The target is a cyclic nucleotide-binding domain-containing protein from Candidatus Woesearchaeota archaeon.

Target sequence: MQGLFEFIFEEPSERQLRQEIHKTILFNNLTSKELRLVSQKVSVRTFTKGQHVFFEGDAGSALYLILKGSIHIVWHSEGKIIPVTKLSQGMFFGELALVEDLPRSASAVVLEDATLAFLFRHDVEKLVHYHPKVGNKLLWNLSKVLARRLRAMNDRARRP

Starting minibinder sequence: MSDKDEIMRILAAAYTIYRIISKSGAASEEEKRFFRRIFRDAYALAKKLFGDDPEMAKLLEKKQ

Co-folded model of the target and the binder:
Amino acid sequence: MQGLFEFIFEEPSERQLRQEIHKTILFNNLTSKELRLVSQKVSVRTFTKGQHVFFEGDAGSALYLILKGSIHIVWHSEGKIIPVTKLSQGMFFGELALVEDLPRSASAVVLEDATLAFLFRHDVEKLVHYHPKVGNKLLWNLSKVLARRLRAMNDRARRP
Amino acid sequence: MSDKDEIMRILAAAYTIYRIISKSGAASEEEKRFFRRIFRDAYALAKKLFGDDPEMAKLLEKKQ
């Protein structure tokens, strides 16, 4: 009895993680069962100010969600750091690495002590293969992100 | 990141999604059409903006 009851018990931090994941466009249409499946594939790690999450040129393998803190996306050019954008809690980055096989185009540097959730490409590939309903939802949501980026680029091109 | 770099990444991602979904038995025909459209839209924009760029031209030829 004791082991079975403990088997179904869920840690509060896991529920909080699912809630934060569920708020994002990438996961907002998943059911509670599907969210639990995805969150089981998610890793969480803390970082201190000044650490690199990844370097420009690294092989991209994971999407990151900012649970706490802030991240600075930067370029390194001829020994200088060129800021590109700042990301904070609730934002995500590196999502295209889930479906593209290109090196990181920028470095991600921690600005304020951060907690990041990770979803690795190989786990997404497993979801698509073994749980295609969930995998298709994730690819659909990622495609919506691509569509928004394409629209923004097209709008800029119309007004050079 | 330059607009060229961004569209190249979007194109690569859209191509990969389209390829994966085209082989999937679980995706509906409506879903397959949507993914194909995203790829085609990315392809068209890349060609419109950077079709004369040698690197982009090679990428577009591969994905044709």

All structures and binding outcomes here come from computation, and none has been measured.

## Trial 1: E31Q

What's the likely effect of E31Q on the starting design, our first baseline? Likely no real change in binding. On the binder's second helix, glutamate and glutamine both rest against target W140, suggesting that this contact does not need the charge. The baseline stays.

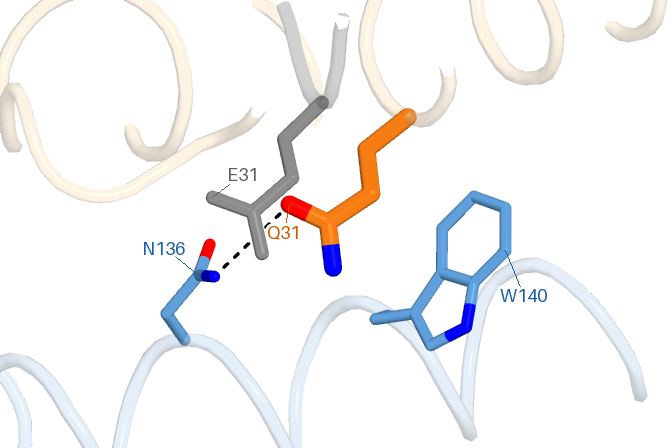
E31Q beside target N136 and W140, with the old side chain gray, the new one orange and target residues blue. Throughout, dashed lines are the polar contacts of just the one model drawn; the description keeps to bonds found in a majority of the models.

## Trial 2: I7R+F35W

True or false: the I7R+F35W variant and the baseline bind about equally? False; the variant is predicted to bind far worse and is dropped. In the baseline, binder I7 meets target M153, and binder F35 lies against target L139, W140 and S143. The variant cannot be placed reliably on the target. A charge at a greasy contact or an oversized ring could each be responsible.

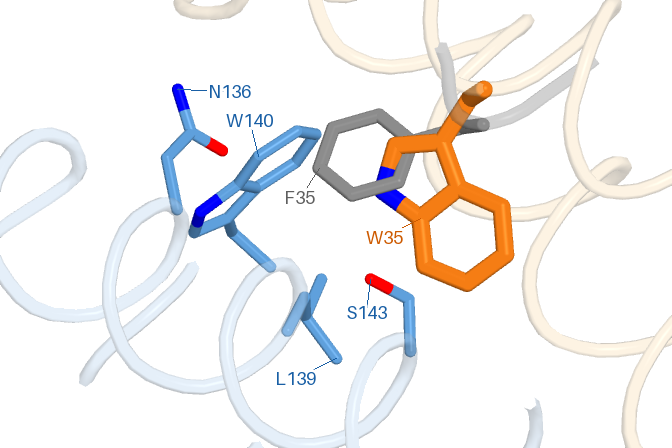
F35W with target N136, L139, W140 and S143.

## Trial 3: I17Y+S24L

Is I17Y+S24L good or bad for binding? Very bad, by prediction, so neither edit is kept. On the binder's first helix, I17 nestles among target V99, L139 and L142, while S24 only grazes target N136. No dependable bound structure emerges. Tyrosine may be too large and polar for that hydrophobic patch, though the leucine could also contribute.

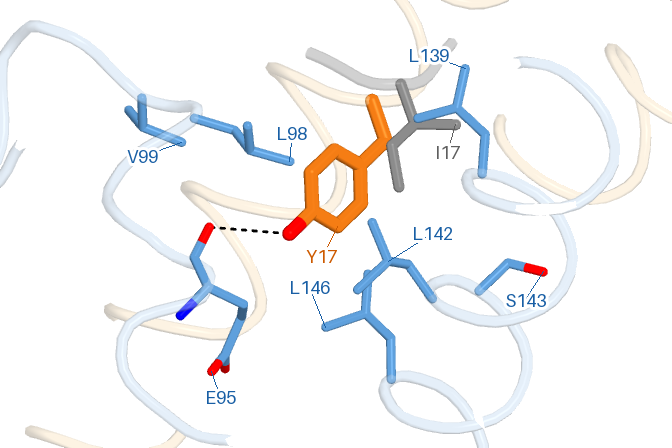
I17Y among target residues including V99, L139 and L142.

## Trial 4: R9Q+A42R

How would R9Q+A42R change the binder's engagement with the target? It sharply weakens predicted engagement, and the baseline stands. Binder R9 forms a salt bridge with target E100, and binder A42 sits against target L150. The variant's placement is uncertain. Glutamine gives up the positive charge and arginine may crowd the leucine, but this pair cannot separate those effects.

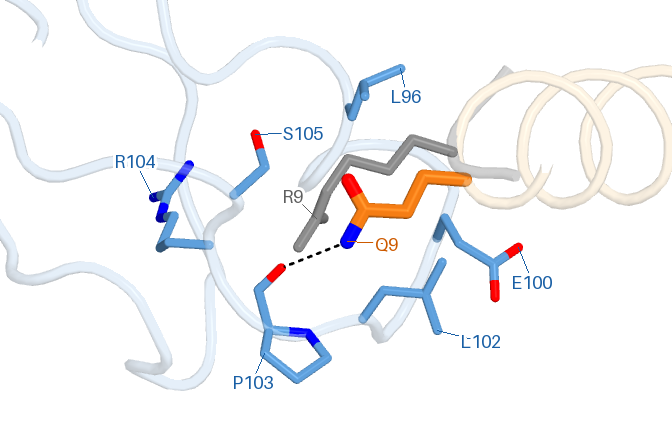
R9Q near target E100, L102, P103 and S105.

## Trial 5: R9S

What's the likely effect of R9S alone? Likely a loss in binding. Besides pairing with target E100, binder R9 lies along target L102 and S105 and hydrogen-bonds to the backbone of target P103. Serine manages only a faint contact with target L96. Arginine's reach and charge appear to suit this target loop, and it stays.

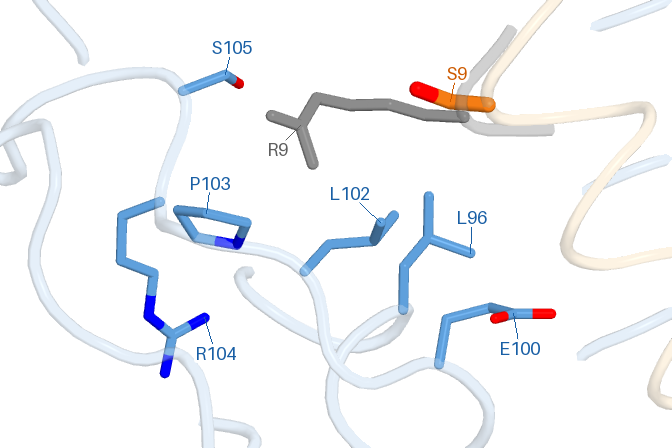
R9S with target L96, E100, L102, P103 and S105.

## Trial 6: I38V

The I38V variant and the baseline bind about equally: true or false? False; the variant is predicted to bind better. On the binder's second helix, isoleucine presses against target A147, whereas valine lightly brushes target S143, L146, A147 and L150. Trimming one carbon may let the helices settle together more comfortably. I38V joins the baseline.

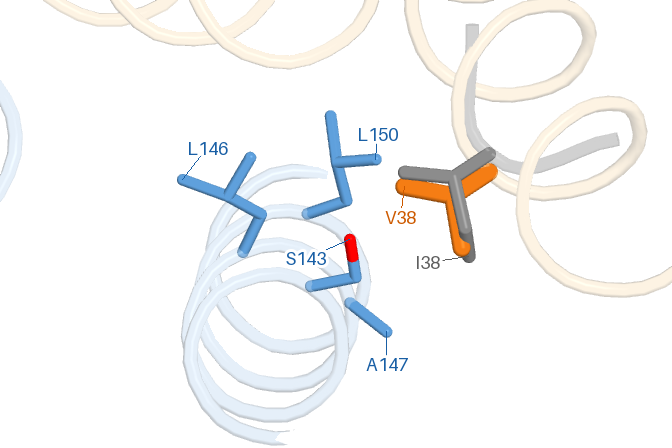
I38V facing target S143, L146, A147 and L150.

## Trial 7: K48R

Is K48R good or bad for binding? Neither, according to the prediction. Binder K48, on the second helix, scarcely reaches target N154, while arginine hydrogen-bonds to it. The new bond brings no evident benefit, perhaps because it replaces bonds to water. The baseline keeps lysine.

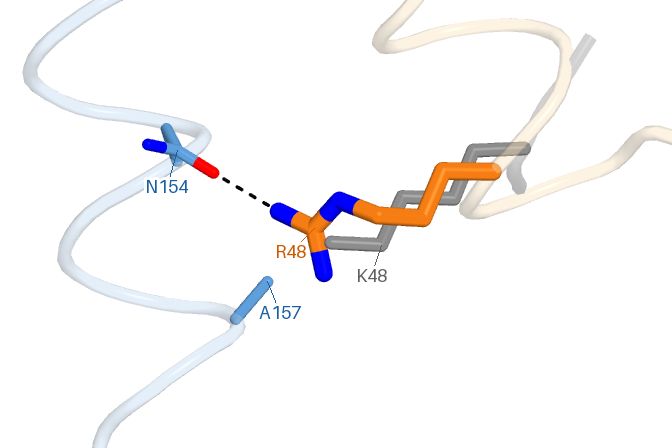
K48R near target N154 and A157.

## Trial 8: I21A+K62E

How would I21A+K62E change engagement with the target? It strengthens predicted engagement, and both edits enter the baseline. Binder I21, on the first helix, touches target N136 and L139, but alanine has no lasting target contact. Neither residue at position 62, on the binder's third helix, has one either. Binder R9 also loses its packing against target E100, though the salt bridge remains. These contacts do not explain the gain, and neither edit can be credited alone.

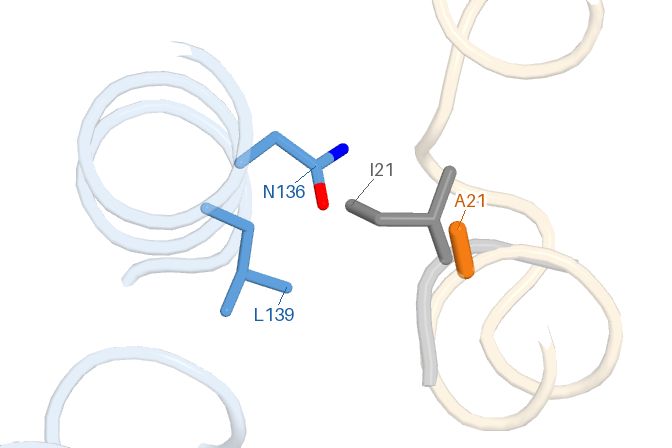
I21A beside target N136 and L139.

## Trial 9: E30Y

What is E30Y likely to do? Likely little to binding. On the binder's second helix, tyrosine leans on target W140, which glutamate only skims. Meanwhile, target N136 gains a hydrogen bond to binder E31 and loses one to the backbone of binder A26. The changes may offset one another, and the edit is set aside.

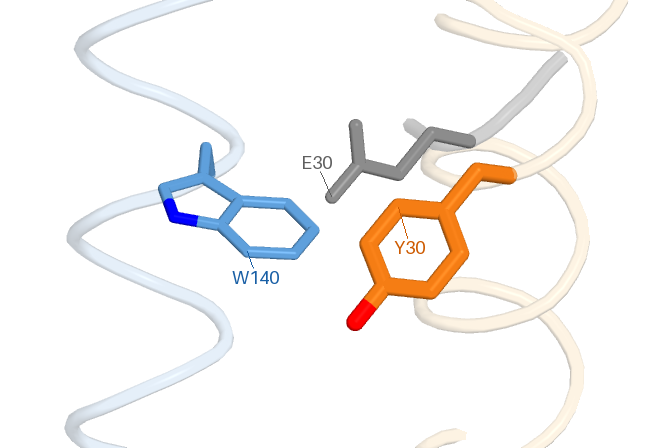
E30Y next to target W140.

## Trial 10: R9A+V38E

True or false: R9A+V38E binds about as well as the baseline? False; its computed binding is far worse, and it is discarded. Alanine loses binder R9's salt bridge to target E100 and hydrogen bond to target P103. Binder E38 hardly reaches target A147 and brings a charge into largely nonpolar surroundings.

Binder A13 and F34 also lose their packing against target L146 and K144, respectively, although binder T16 gains a hydrogen bond to target E100. Both edits plausibly hurt.

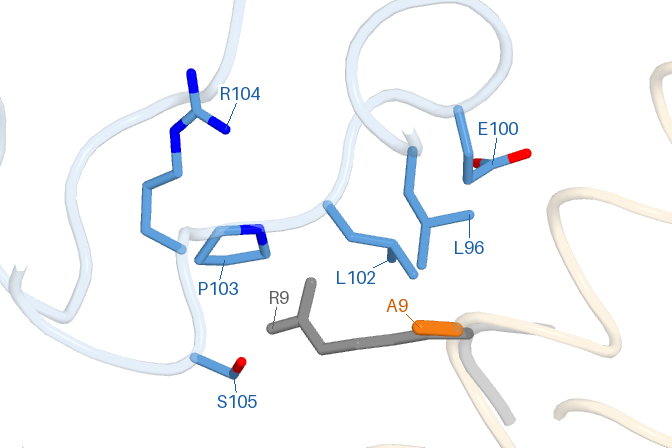
R9A with target L96, E100, L102 and P103.

## Trial 11: A42Y

Is A42Y good or bad for binding? Bad, with a large predicted loss. Alanine on the binder's second helix touches target L150. Tyrosine contacts target L146 and L150 and hydrogen-bonds to their backbones, and binder E31 and D41 gain contacts too.

However, the binder's first helix suffers: D3 loses its packing against target M153, E6 its salt bridge to target R156, and I10 its packing against target L150. The ring probably wedges that helix away. Alanine stays.

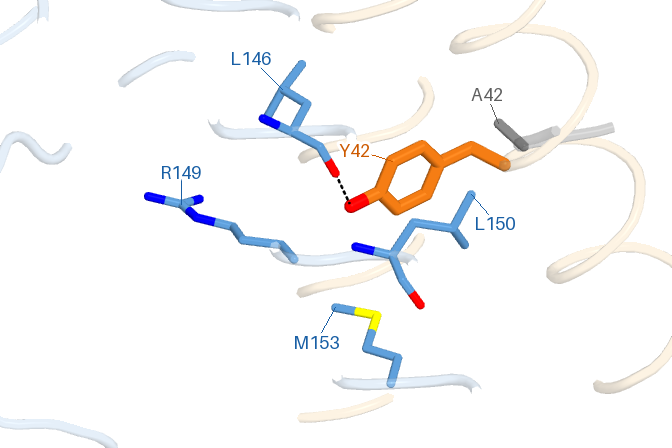
A42Y among target L146, R149, L150 and M153.

## Trial 12: L45I

How would L45I alter the binder's engagement? It leaves modelled engagement about the same. This second-helix position keeps its contact with target N154 and trades target M153 for L150. One hydrophobic contact seems to stand in for another, and the baseline is unchanged.

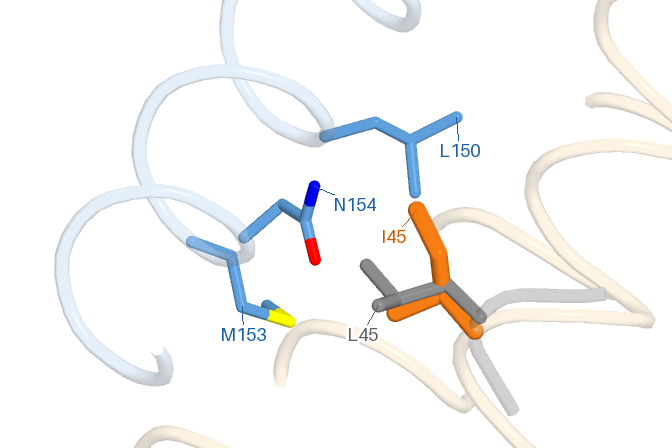
L45I with target L150, M153 and N154.

## Trial 13: A42K

What's the likely effect of A42K? Likely a large loss in binding, so the edit is dropped. Binder A42 fits against target L150, but the lysine variant has no trustworthy bound arrangement. Together with the tyrosine and the arginine-containing pair, this suggests there is little room here for a big side chain.

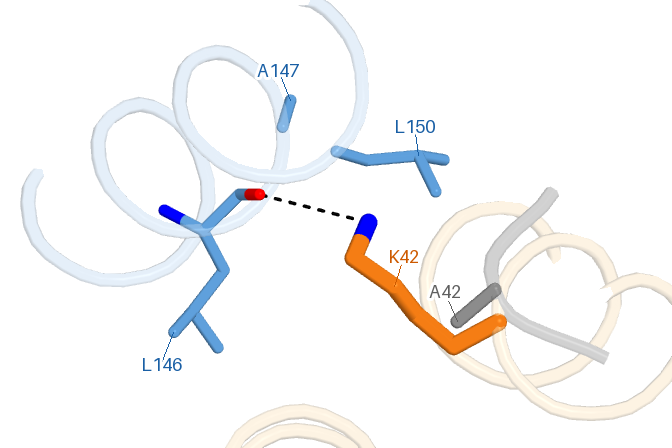
A42K near target L146, A147 and L150.

## Trial 14: E31Q+L45M

The E31Q+L45M variant and the baseline bind about equally: true or false? True, as predicted binding hardly moves. Binder Q31 retains the contact with target W140. Binder M45 keeps target M153 and N154 and adds target L150, so this position appears to accept several similarly sized hydrophobic residues. Neither edit is carried forward.

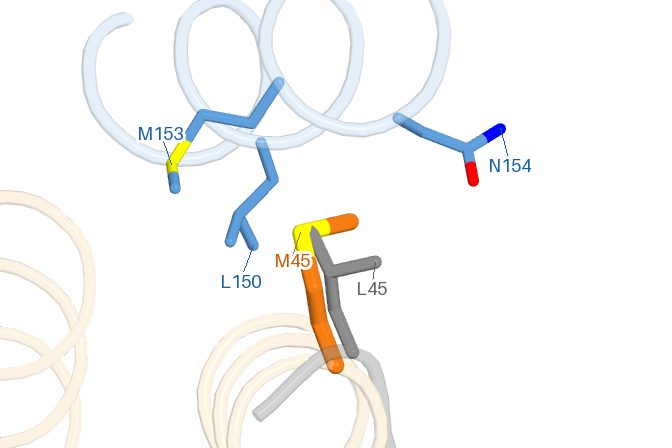
L45M beside target L150, M153 and N154.

## Trial 15: T16S+E31Q

Is T16S+E31Q good or bad for binding? It is expected to be neither. On the binder's first helix, serine touches target V99 and hydrogen-bonds to its backbone just as threonine does, so the methyl group seems dispensable. Binder Q31 again rests on target W140. The baseline holds.

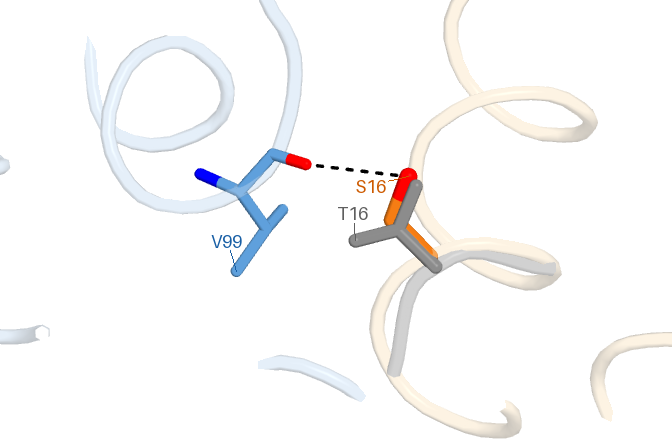
T16S next to target V99.

## Trial 16: T16S+K48R

How would T16S+K48R affect engagement? Computed engagement is essentially unchanged. Binder S16 preserves the hydrogen bond to target V99's backbone, and binder R48 adds one to target N154. As before, the extra bond seems to offer little, and neither edit is adopted.

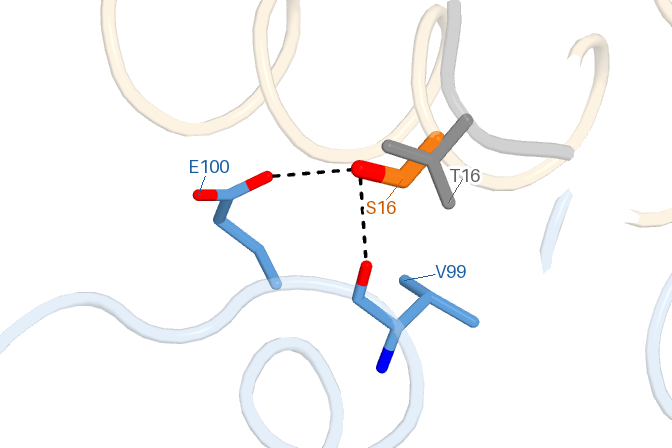
T16S with target V99 and E100.

## Trial 17: S24A

What is S24A likely to do to binding? Likely nothing appreciable. The glancing contact at binder position 24 shifts from target N136 to V128, and binder I20 now also meets target V128. The serine hydroxyl appears unimportant, but the baseline stays as it is.

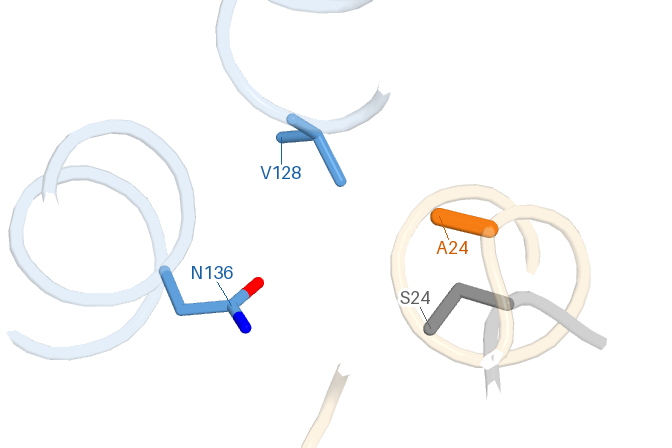
S24A near target V128 and N136.

## Trial 18: S24T+F39H

True or false: S24T+F39H and the baseline bind about equally? True, in the prediction. Binder T24 brushes target V128 instead of N136, and neither phenylalanine nor histidine at binder position 39 makes a stable target contact. Both sites seem peripheral, and the edits are not kept.

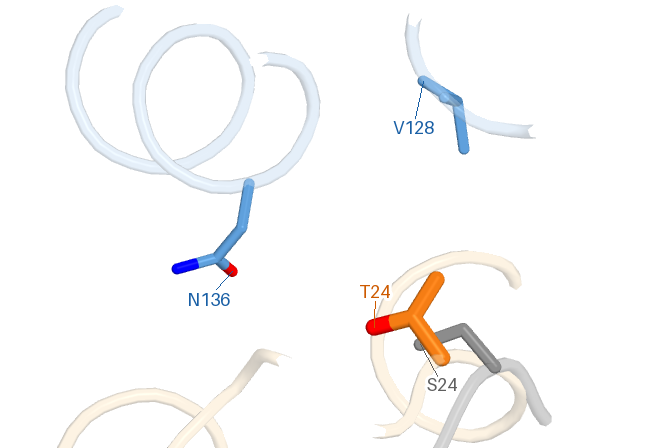
S24T near target V128 and N136.

## The resulting design

The best design overall carries I21A+I38V+K62E and is predicted to bind far better than the start, with a confidently modelled interface.

Final sequence: MSDKDEIMRILAAAYTIYRIASKSGAASEEEKRFFRRVFRDAYALAKKLFGDDPEMAKLLEEKQ

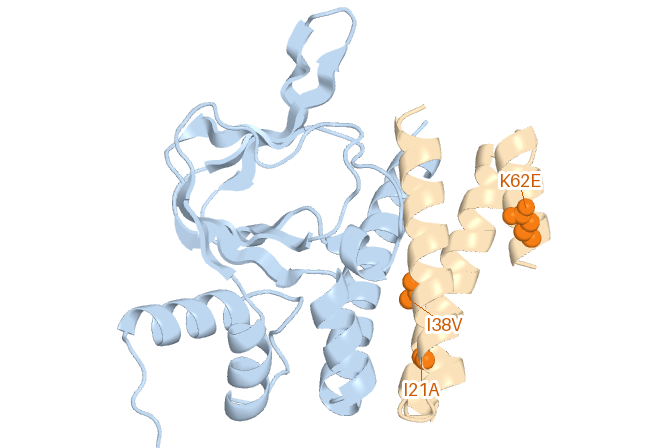
The whole final complex, with the target pale blue, the binder pale orange and the side chains changed by I21A+I38V+K62E as orange spheres.

## What this target wants

The predictions favor a hydrophobic face spread over two binder helices. On the first, I7, I10 and A13 cover the target's L146, L150 and M153, while I17 and I20 gather around target L139. On the second, F34 and F35 meet target W140 and S143. Binder position 45, beside target N154, accepts leucine, isoleucine or methionine.

Polar contacts border this face. The predictions favor arginine at binder position 9, reaching target E100 and the P103 backbone. Threonine or serine at binder position 16 supplies a hydroxyl to the backbone of target V99, and acidic binder D3 and E6 pair with target R156, with E6 also reaching target R149.

Small side chains are favored where space seems tight: valine at binder position 38 and alanine at 42. Binder A21 is supported only together with E62. The edits to avoid are those that remove R9 or put a large residue at binder position 42. Paired edits also caution, less directly, against charge at binder positions 7 and 38 and extra bulk at 17 and 35.